Q: What surface of the target does this nanobody cover?

A: The target is a DUF6985 domain-containing protein from Coriobacteriia, and the binder covers a patch of strands, neighboring loops and a bit of helix. All structures and binding effects here are computed, not measured.

Q: The target sequence is: MSKVDKTIWGRKLQLKVIYDCFEDEKIAPSQEKALSSFLGDCPEVELSLASLKNYCEKHSAGKIKADDIDNVYKYVVPRSIFVMRKPKGAVALLCDFKFDIEHGIAIVFKDGRLESITTQNAVM

The starting nanobody, numbered sequentially along its chain, is: QVQLVESGGGLVQPGGRLRLSCAASGFTSSINFMQWYRQSPGTERELVAAIIWRSGSTDYGDSVKGRFTISRDNAKTTVYLEMNSLKPEDTATYYCSAFNLEGLYWGRGTQVTVSS

The two are predicted to dock like this:
Amino acid sequence: MSKVDKTIWGRKLQLKVIYDCFEDEKIAPSQEKALSSFLGDCPEVELSLASLKNYCEKHSAGKIKADDIDNVYKYVVPRSIFVMRKPKGAVALLCDFKFDIEHGIAIVFKDGRLESITTQNAVM
Amino acid sequence: QVQLVESGGGLVQPGGRLRLSCAASGFTSSINFMQWYRQSPGTERELVAAIIWRSGSTDYGDSVKGRFTISRDNAKTTVYLEMNSLKPEDTATYYCSAFNLEGLYWGRGTQVTVSS
């Protein structure tokens, strides 16, 4: 497993890369392209912050409001990039999540656009 | 080296039962969760069931909810899938997977065939 550098929500991180491949399966060209595109100029990562704050509020059982989140890292910490095989062109930013430590968060980007915010096991 | 070995597949008639096992070995770090997936030729793989290793919390695909049960044996590092009320639509290769901080790992799969 390799690590890559990426600035996410104003913080430079080293993120582990995990490929969605069966044991004897090679990394698909579409997976390599998806990762390369995500590591390049992907402004949707920064734009996703508003959607992520709403997700935090929704899953906080009324403890926080999205508009009051000044440091999202108090609640969400990116750990790895999951390079999906399906759908093609998709990567998920896998994060620890304060309000659901068991399931975490997966922020899915497809073709440079935010597709969904869900649990880690839902994207695997 | 990490290995996941599925077993328990076979041929059964509609309405039948099977129990799949997936024995995991070679992990040096804690497992976060384990899952069962299935795939038929020409289709996309489909999540069947998941279990969070630490808490034992489970989740199921809509098509199997109420019929299948995932469980685990921590001492054996083994996950099970109890499959009841089997339908022809459940025919597939069933794959075990495990996720931890080091990666996502897959077994080679076990065939389940439901046919009259």

What happens to binding if we go with L104F?

A: Predicted binding gets much weaker. Binder Leu104, in CDR3, rests against target Phe82, and with the larger, stiffer phenylalanine no reliable pose emerges. The starting design stays.

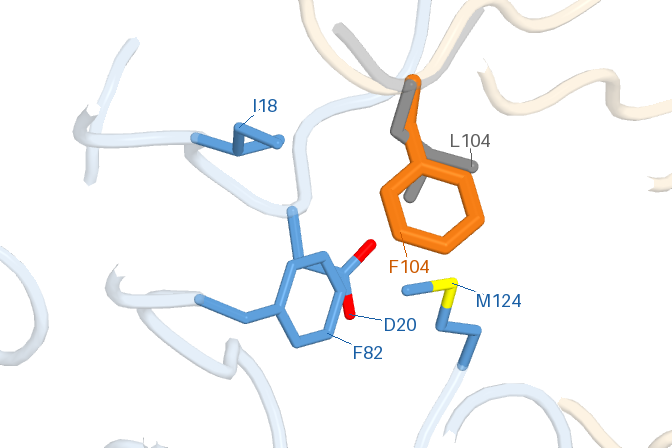
L104F overlaid on the earlier pose, with the old side chain gray, the new one orange, and target Ile18, Asp20, Phe82 and Met124 blue. In every panel, a dashed line is a polar contact in that particular model; some don't hold up in repeat predictions, and the text doesn't count them.

Q: Would G103Y leave the nanobody binding any differently?

A: Yes, far more weakly in the prediction. CDR3's Gly103 only grazes target Met1 and Ile18, and tyrosine leaves the docking uncertain. The loop may need glycine's flexibility or small size.

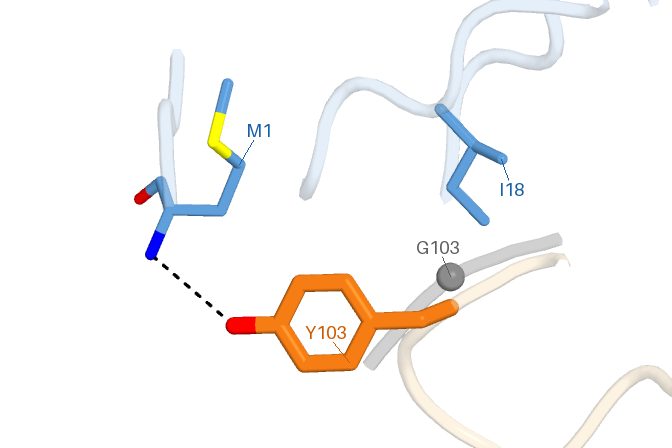
G103Y beside target Met1 and Ile18.

Q: Do Q35Y, S55Y and E102V together strengthen binding?

A: No, modelled binding drops sharply, with no dependable pose. CDR1's Gln35 brushes target Asn121 and Met124, CDR2's Ser55 hydrogen-bonds to target Glu102, and the binder's own Glu102, in CDR3, forms a salt bridge with target Lys16. No single mutation can be blamed.

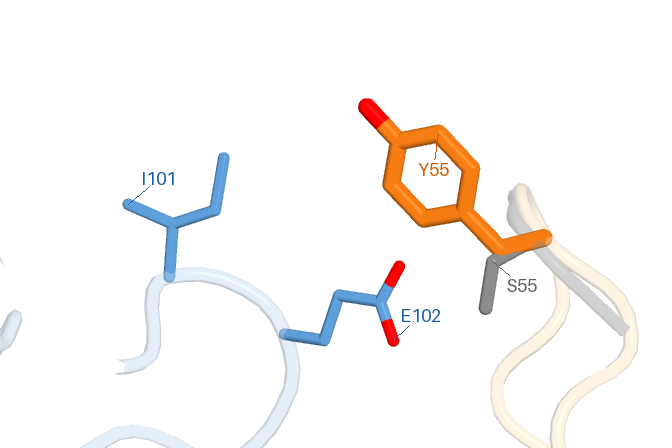
S55Y overlaid on the earlier pose, near target Ile101 and Glu102.

Q: What's the verdict on F33D, S57A and F99L?

A: Very unfavorable: much weaker predicted binding and no settled placement. CDR1's Phe33 lies against target Gln120, Asn121 and Met124, and CDR3's Phe99 against target Leu94 and Met124, while CDR2's Ser57 has no steady partner. Removing both rings plausibly strips away nonpolar packing.

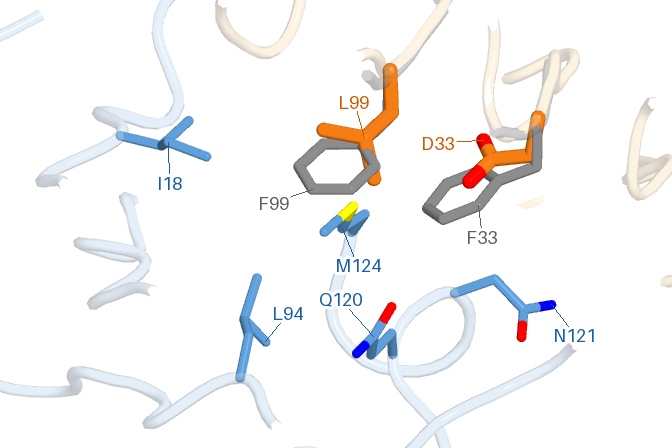
F99L and F33D overlaid on the earlier pose, near target Leu94, Gln120, Asn121 and Met124.

Q: Is combining F33R, S55Y and S57I enhancing, neutral or detrimental?

A: Strongly detrimental, as computed, with no trustworthy pose. The variant replaces both binder Phe33's packing ring and Ser55's small hydrogen-bonding side chain, but the three effects can't be separated.

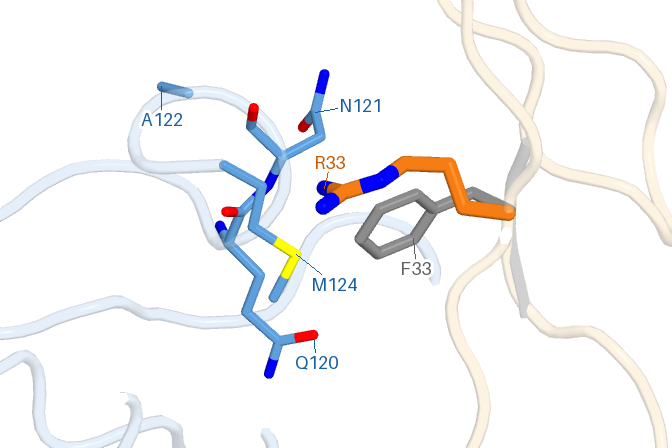
F33R overlaid on the earlier pose, near target Gln120, Asn121 and Met124.

Q: What happens with G103M?

A: Expected binding gets far weaker, so the starting design remains. Light contact with target Met1 and Ile18 gives way to uncertain docking. A flexible side chain fares like tyrosine, again suggesting that this spot suits glycine.

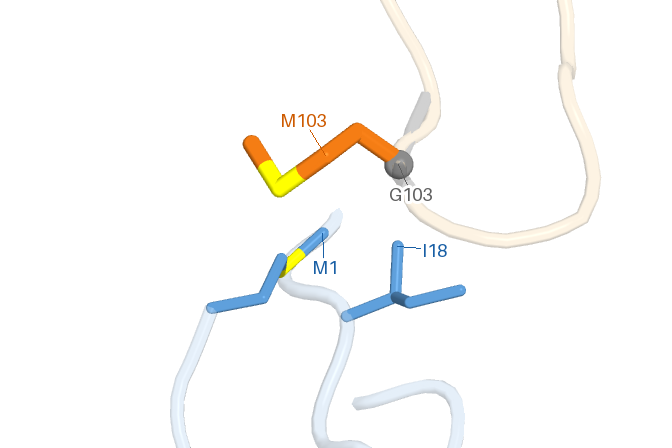
G103M overlaid on the earlier pose, near target Met1 and Ile18.

Q: Would I52F make any difference?

A: Yes, predicted binding is much stronger. CDR2's Ile52 touches target Glu102 and His103; phenylalanine keeps both and reaches Asn121, probably filling the space better. New hydrogen bonds also link binder Arg45 to target Met124's backbone, and binder Ser55's backbone to target Glu102. This becomes the best design so far.

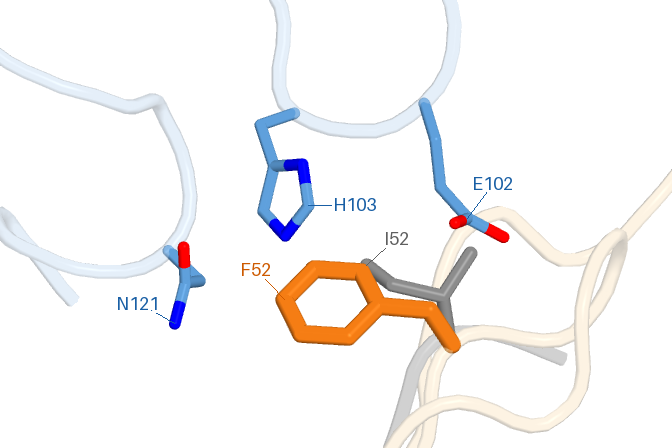
I52F beside target Glu102, His103 and Asn121.

Q: Does adding E102G strengthen binding?

A: No, computed binding is far weaker, and the pose becomes unreliable. Binder Glu102 now only skims target Lys16 and Ile18, so contacts explain little. A second consecutive glycine might loosen CDR3.

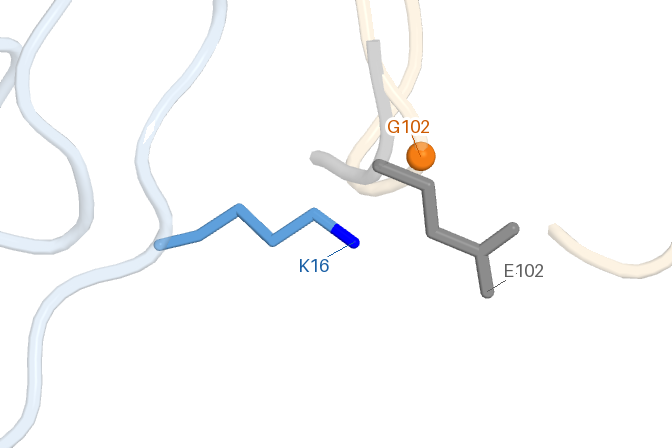
E102G overlaid on the earlier pose, near target Lys16.

Q: What's the verdict on F99W?

A: Unfavorable: weaker predicted binding. Tryptophan keeps phenylalanine's contacts with target Leu94 and Met124, adds Ile18 and hydrogen-bonds to Gln120. However, binder Glu44 loses its salt bridge to target Lys86, so the bigger ring may shift the binder.

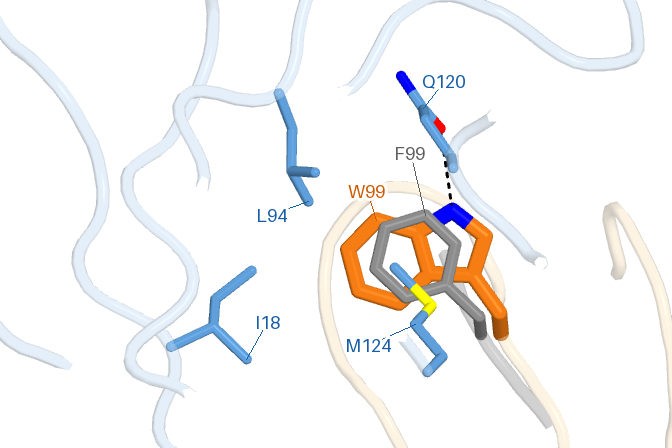
F99W among target Ile18, Leu94, Gln120 and Met124.

Q: How would you classify F99L alone?

A: Strongly detrimental to modelled affinity. Leucine retains target Met124 but loses Leu94, apparently lacking the reach to span both. Binder Phe99 stays.

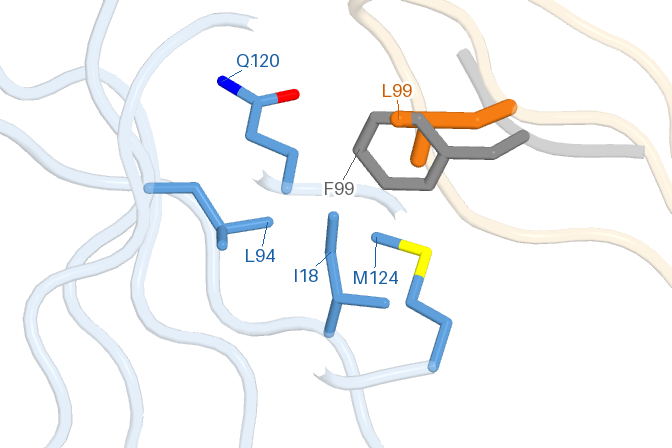
F99L among target Ile18, Leu94, Gln120 and Met124.

Q: What happens if we go with R54I?

A: Predicted binding falls steeply, leaving no convincing pose. CDR2's Arg54 makes only glancing contact with target Ile101 and Glu102. Its positive charge might suit that acidic neighbor, but the contacts don't establish why it matters.

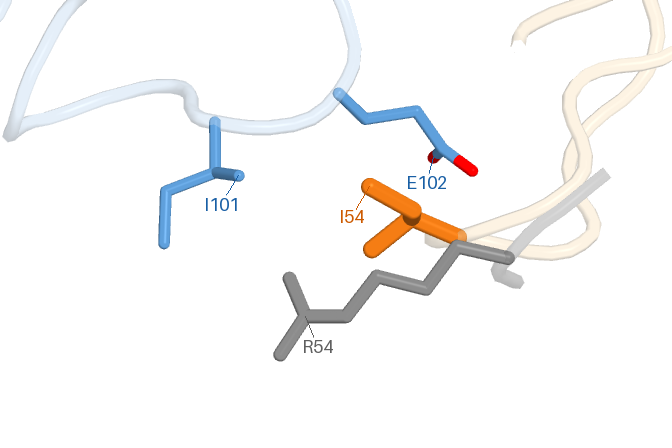
R54I overlaid on the earlier pose, near target Ile101 and Glu102.

Q: Would F33Q, R54I and L104A together change binding?

A: Yes, it is expected to be far weaker, and the placement is uncertain. The variant replaces the binder side chains resting on target Asn121, Met124 and Phe82. R54I is already damaging alone, so the other mutations' costs are unclear.

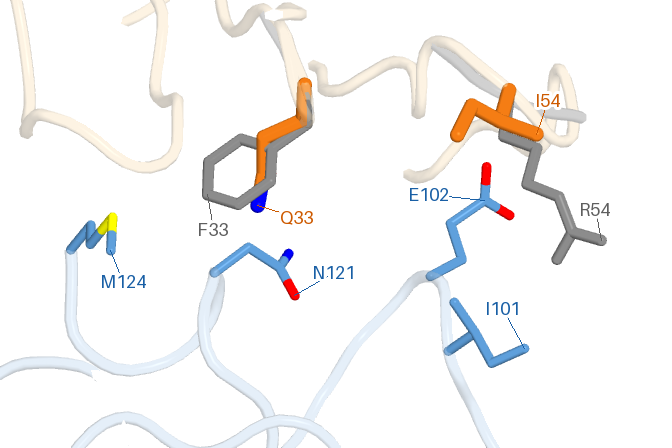
F33Q and R54I overlaid on the earlier pose, near target Ile101, Glu102, Asn121 and Met124.

Q: Do F52Y, S55H and F99M strengthen binding?

A: No, modelled binding is much weaker, without a credible pose. Binder Phe52 and Ser55 both engage target Glu102, while Phe99 spans target Leu94 and Met124. Disturbing either patch could be responsible.

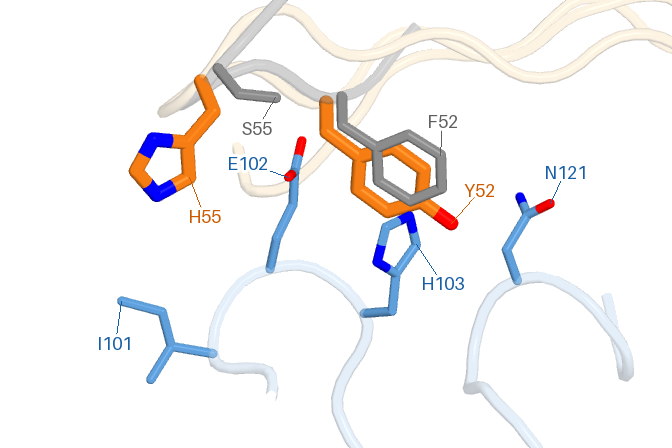
F52Y and S55H beside target Ile101, Glu102, His103 and Asn121.

Q: What's the verdict on E102V alone?

A: Unfavorable: weaker computed binding. Valine, like glutamate, hardly meets target Lys16 and Ile18, and binder Phe33 even regains contact with target Gln120. Losing a negative charge near the lysine may be the cost. Only I52F is carried forward.

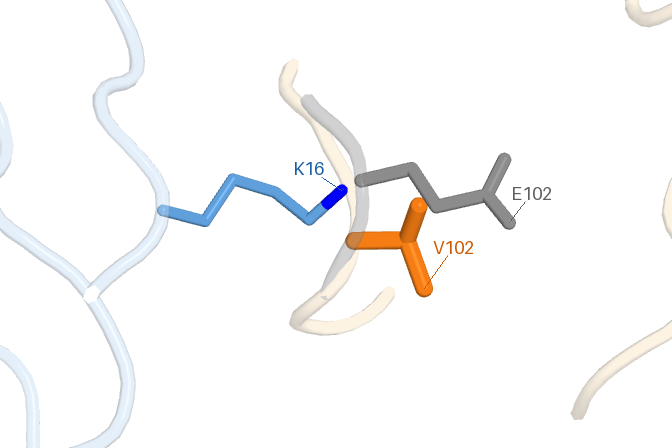
E102V beside target Lys16.

Q: Is L101H enhancing, neutral or detrimental?

A: Enhancing, by prediction. In the best design so far, CDR3's Leu101 merely brushes target Lys16 and Ile18. Histidine sits against target Arg79 and Leu94 and hydrogen-bonds to Ser80 and Gln120, so a polar ring seems to suit this mixed surface. Binder Phe33 and Ser55 also gain packing, and L101H is kept.

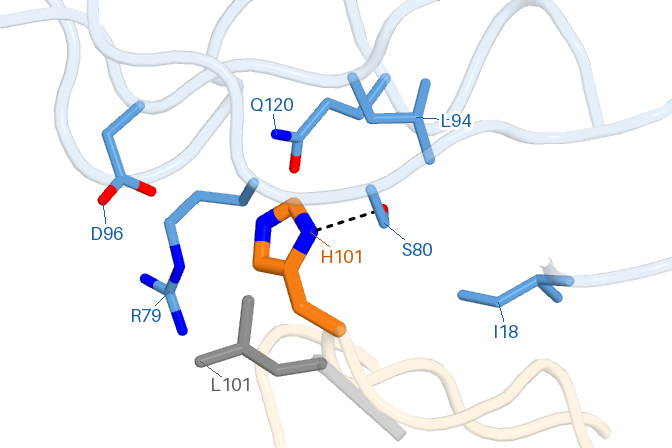
L101H among target Arg79, Ser80, Leu94 and Gln120.

Q: What happens with L104F on this background?

A: Nothing really; predicted binding is roughly unchanged, so leucine stays. Phenylalanine keeps target Phe82 and Met124 and adds Asp20, while binder Ser57 gains a hydrogen bond to target Glu102. Given its large penalty in the starting design, its effect appears to depend on the rest of the binder.

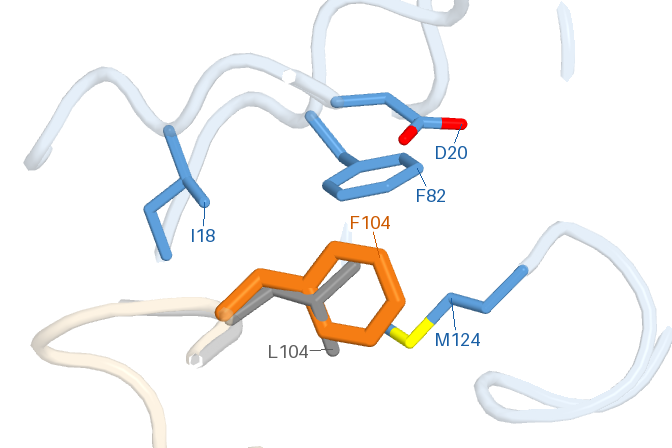
L104F among target Ile18, Asp20, Phe82 and Met124.

Q: Would F33L, A50R and L104F together bind any differently?

A: Yes, more strongly in the prediction, and all three are kept. Binder Leu33 holds only target Met124, giving up Gln120 and Asn121. CDR2's Arg50 presses against that asparagine, which alanine scarcely reaches, and binder Phe104 again adds target Asp20.

Binder Ser57 and His101 gain hydrogen bonds to target Glu102 and Arg79 respectively, although binder Tyr37 and Ser55 lose contacts and Arg45 approaches the like-charged target Arg85. Since L104F alone is neutral, the gain probably involves one or both of the other mutations.

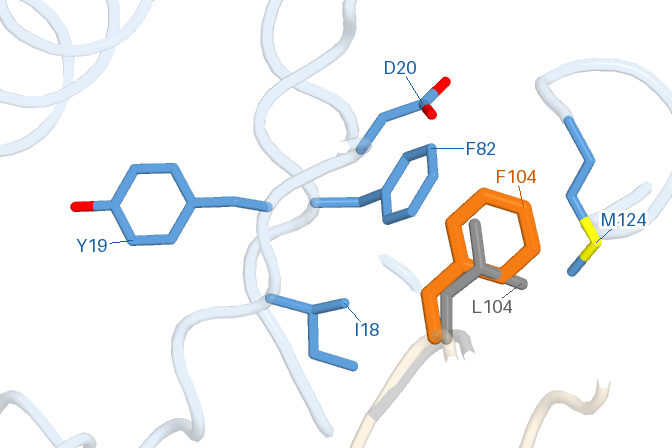
L104F within the triple variant, beside target Asp20, Phe82 and Met124.

Q: Does F99P strengthen binding?

A: No, computed binding gets weaker, so phenylalanine stays. Proline keeps target Met124 but loses Leu94, and binder Leu33 and Ser57 lose their contacts too. New hydrogen bonds from binder Arg50, Ser55 and His101 apparently don't make up for this.

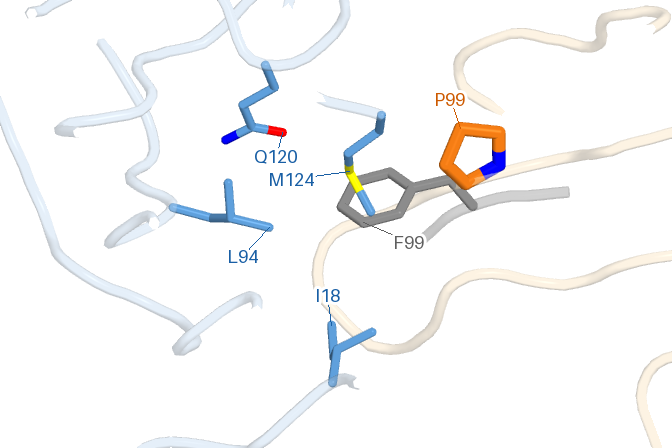
F99P among target Ile18, Leu94, Gln120 and Met124.

Q: Which design is best overall?

A: The one carrying F33L, A50R, I52F, L101H and L104F. It has a confidently modelled interface and is predicted to bind far better than the start. Its sequence is: QVQLVESGGGLVQPGGRLRLSCAASGFTSSINLMQWYRQSPGTERELVARIFWRSGSTDYGDSVKGRFTISRDNAKTTVYLEMNSLKPEDTATYYCSAFNHEGFYWGRGTQVTVSS

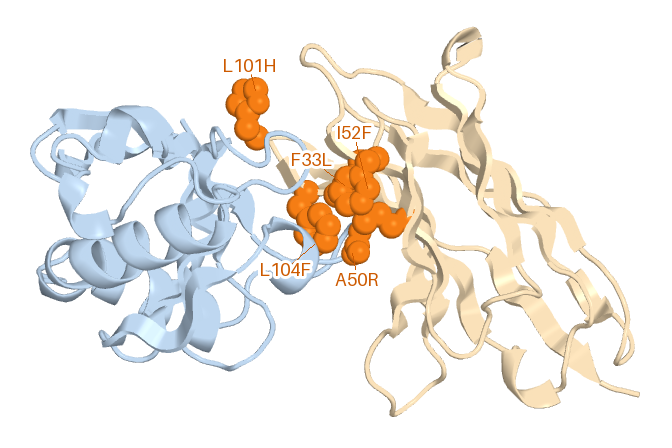
The final complex, with the target pale blue, the binder pale orange and the changed side chains as orange spheres.

Q: What does this target want from a binder?

A: The predictions favor phenylalanine at binder position 99, bridging target Leu94 and Met124, and at 52, against target Glu102, His103 and Asn121. They favor a hydrogen-bonding histidine at 101 near target Arg79, and binder Leu33, Arg50 and Phe104 as a set.

Binder serines 55 and 57 supply hydrogen bonds to target Glu102. The framework contributes too, though no variant tests it: its Glu44 and Arg45 form salt bridges with target Lys86 and Asp20, and its Tyr95 and Trp106 lie against target Phe22.

The predictions disfavor bulk at binder position 103, replacing Phe99 with larger or smaller side chains, and removing the charges of binder Arg54 or Glu102. A residue that hardly contacts this target isn't necessarily free to change.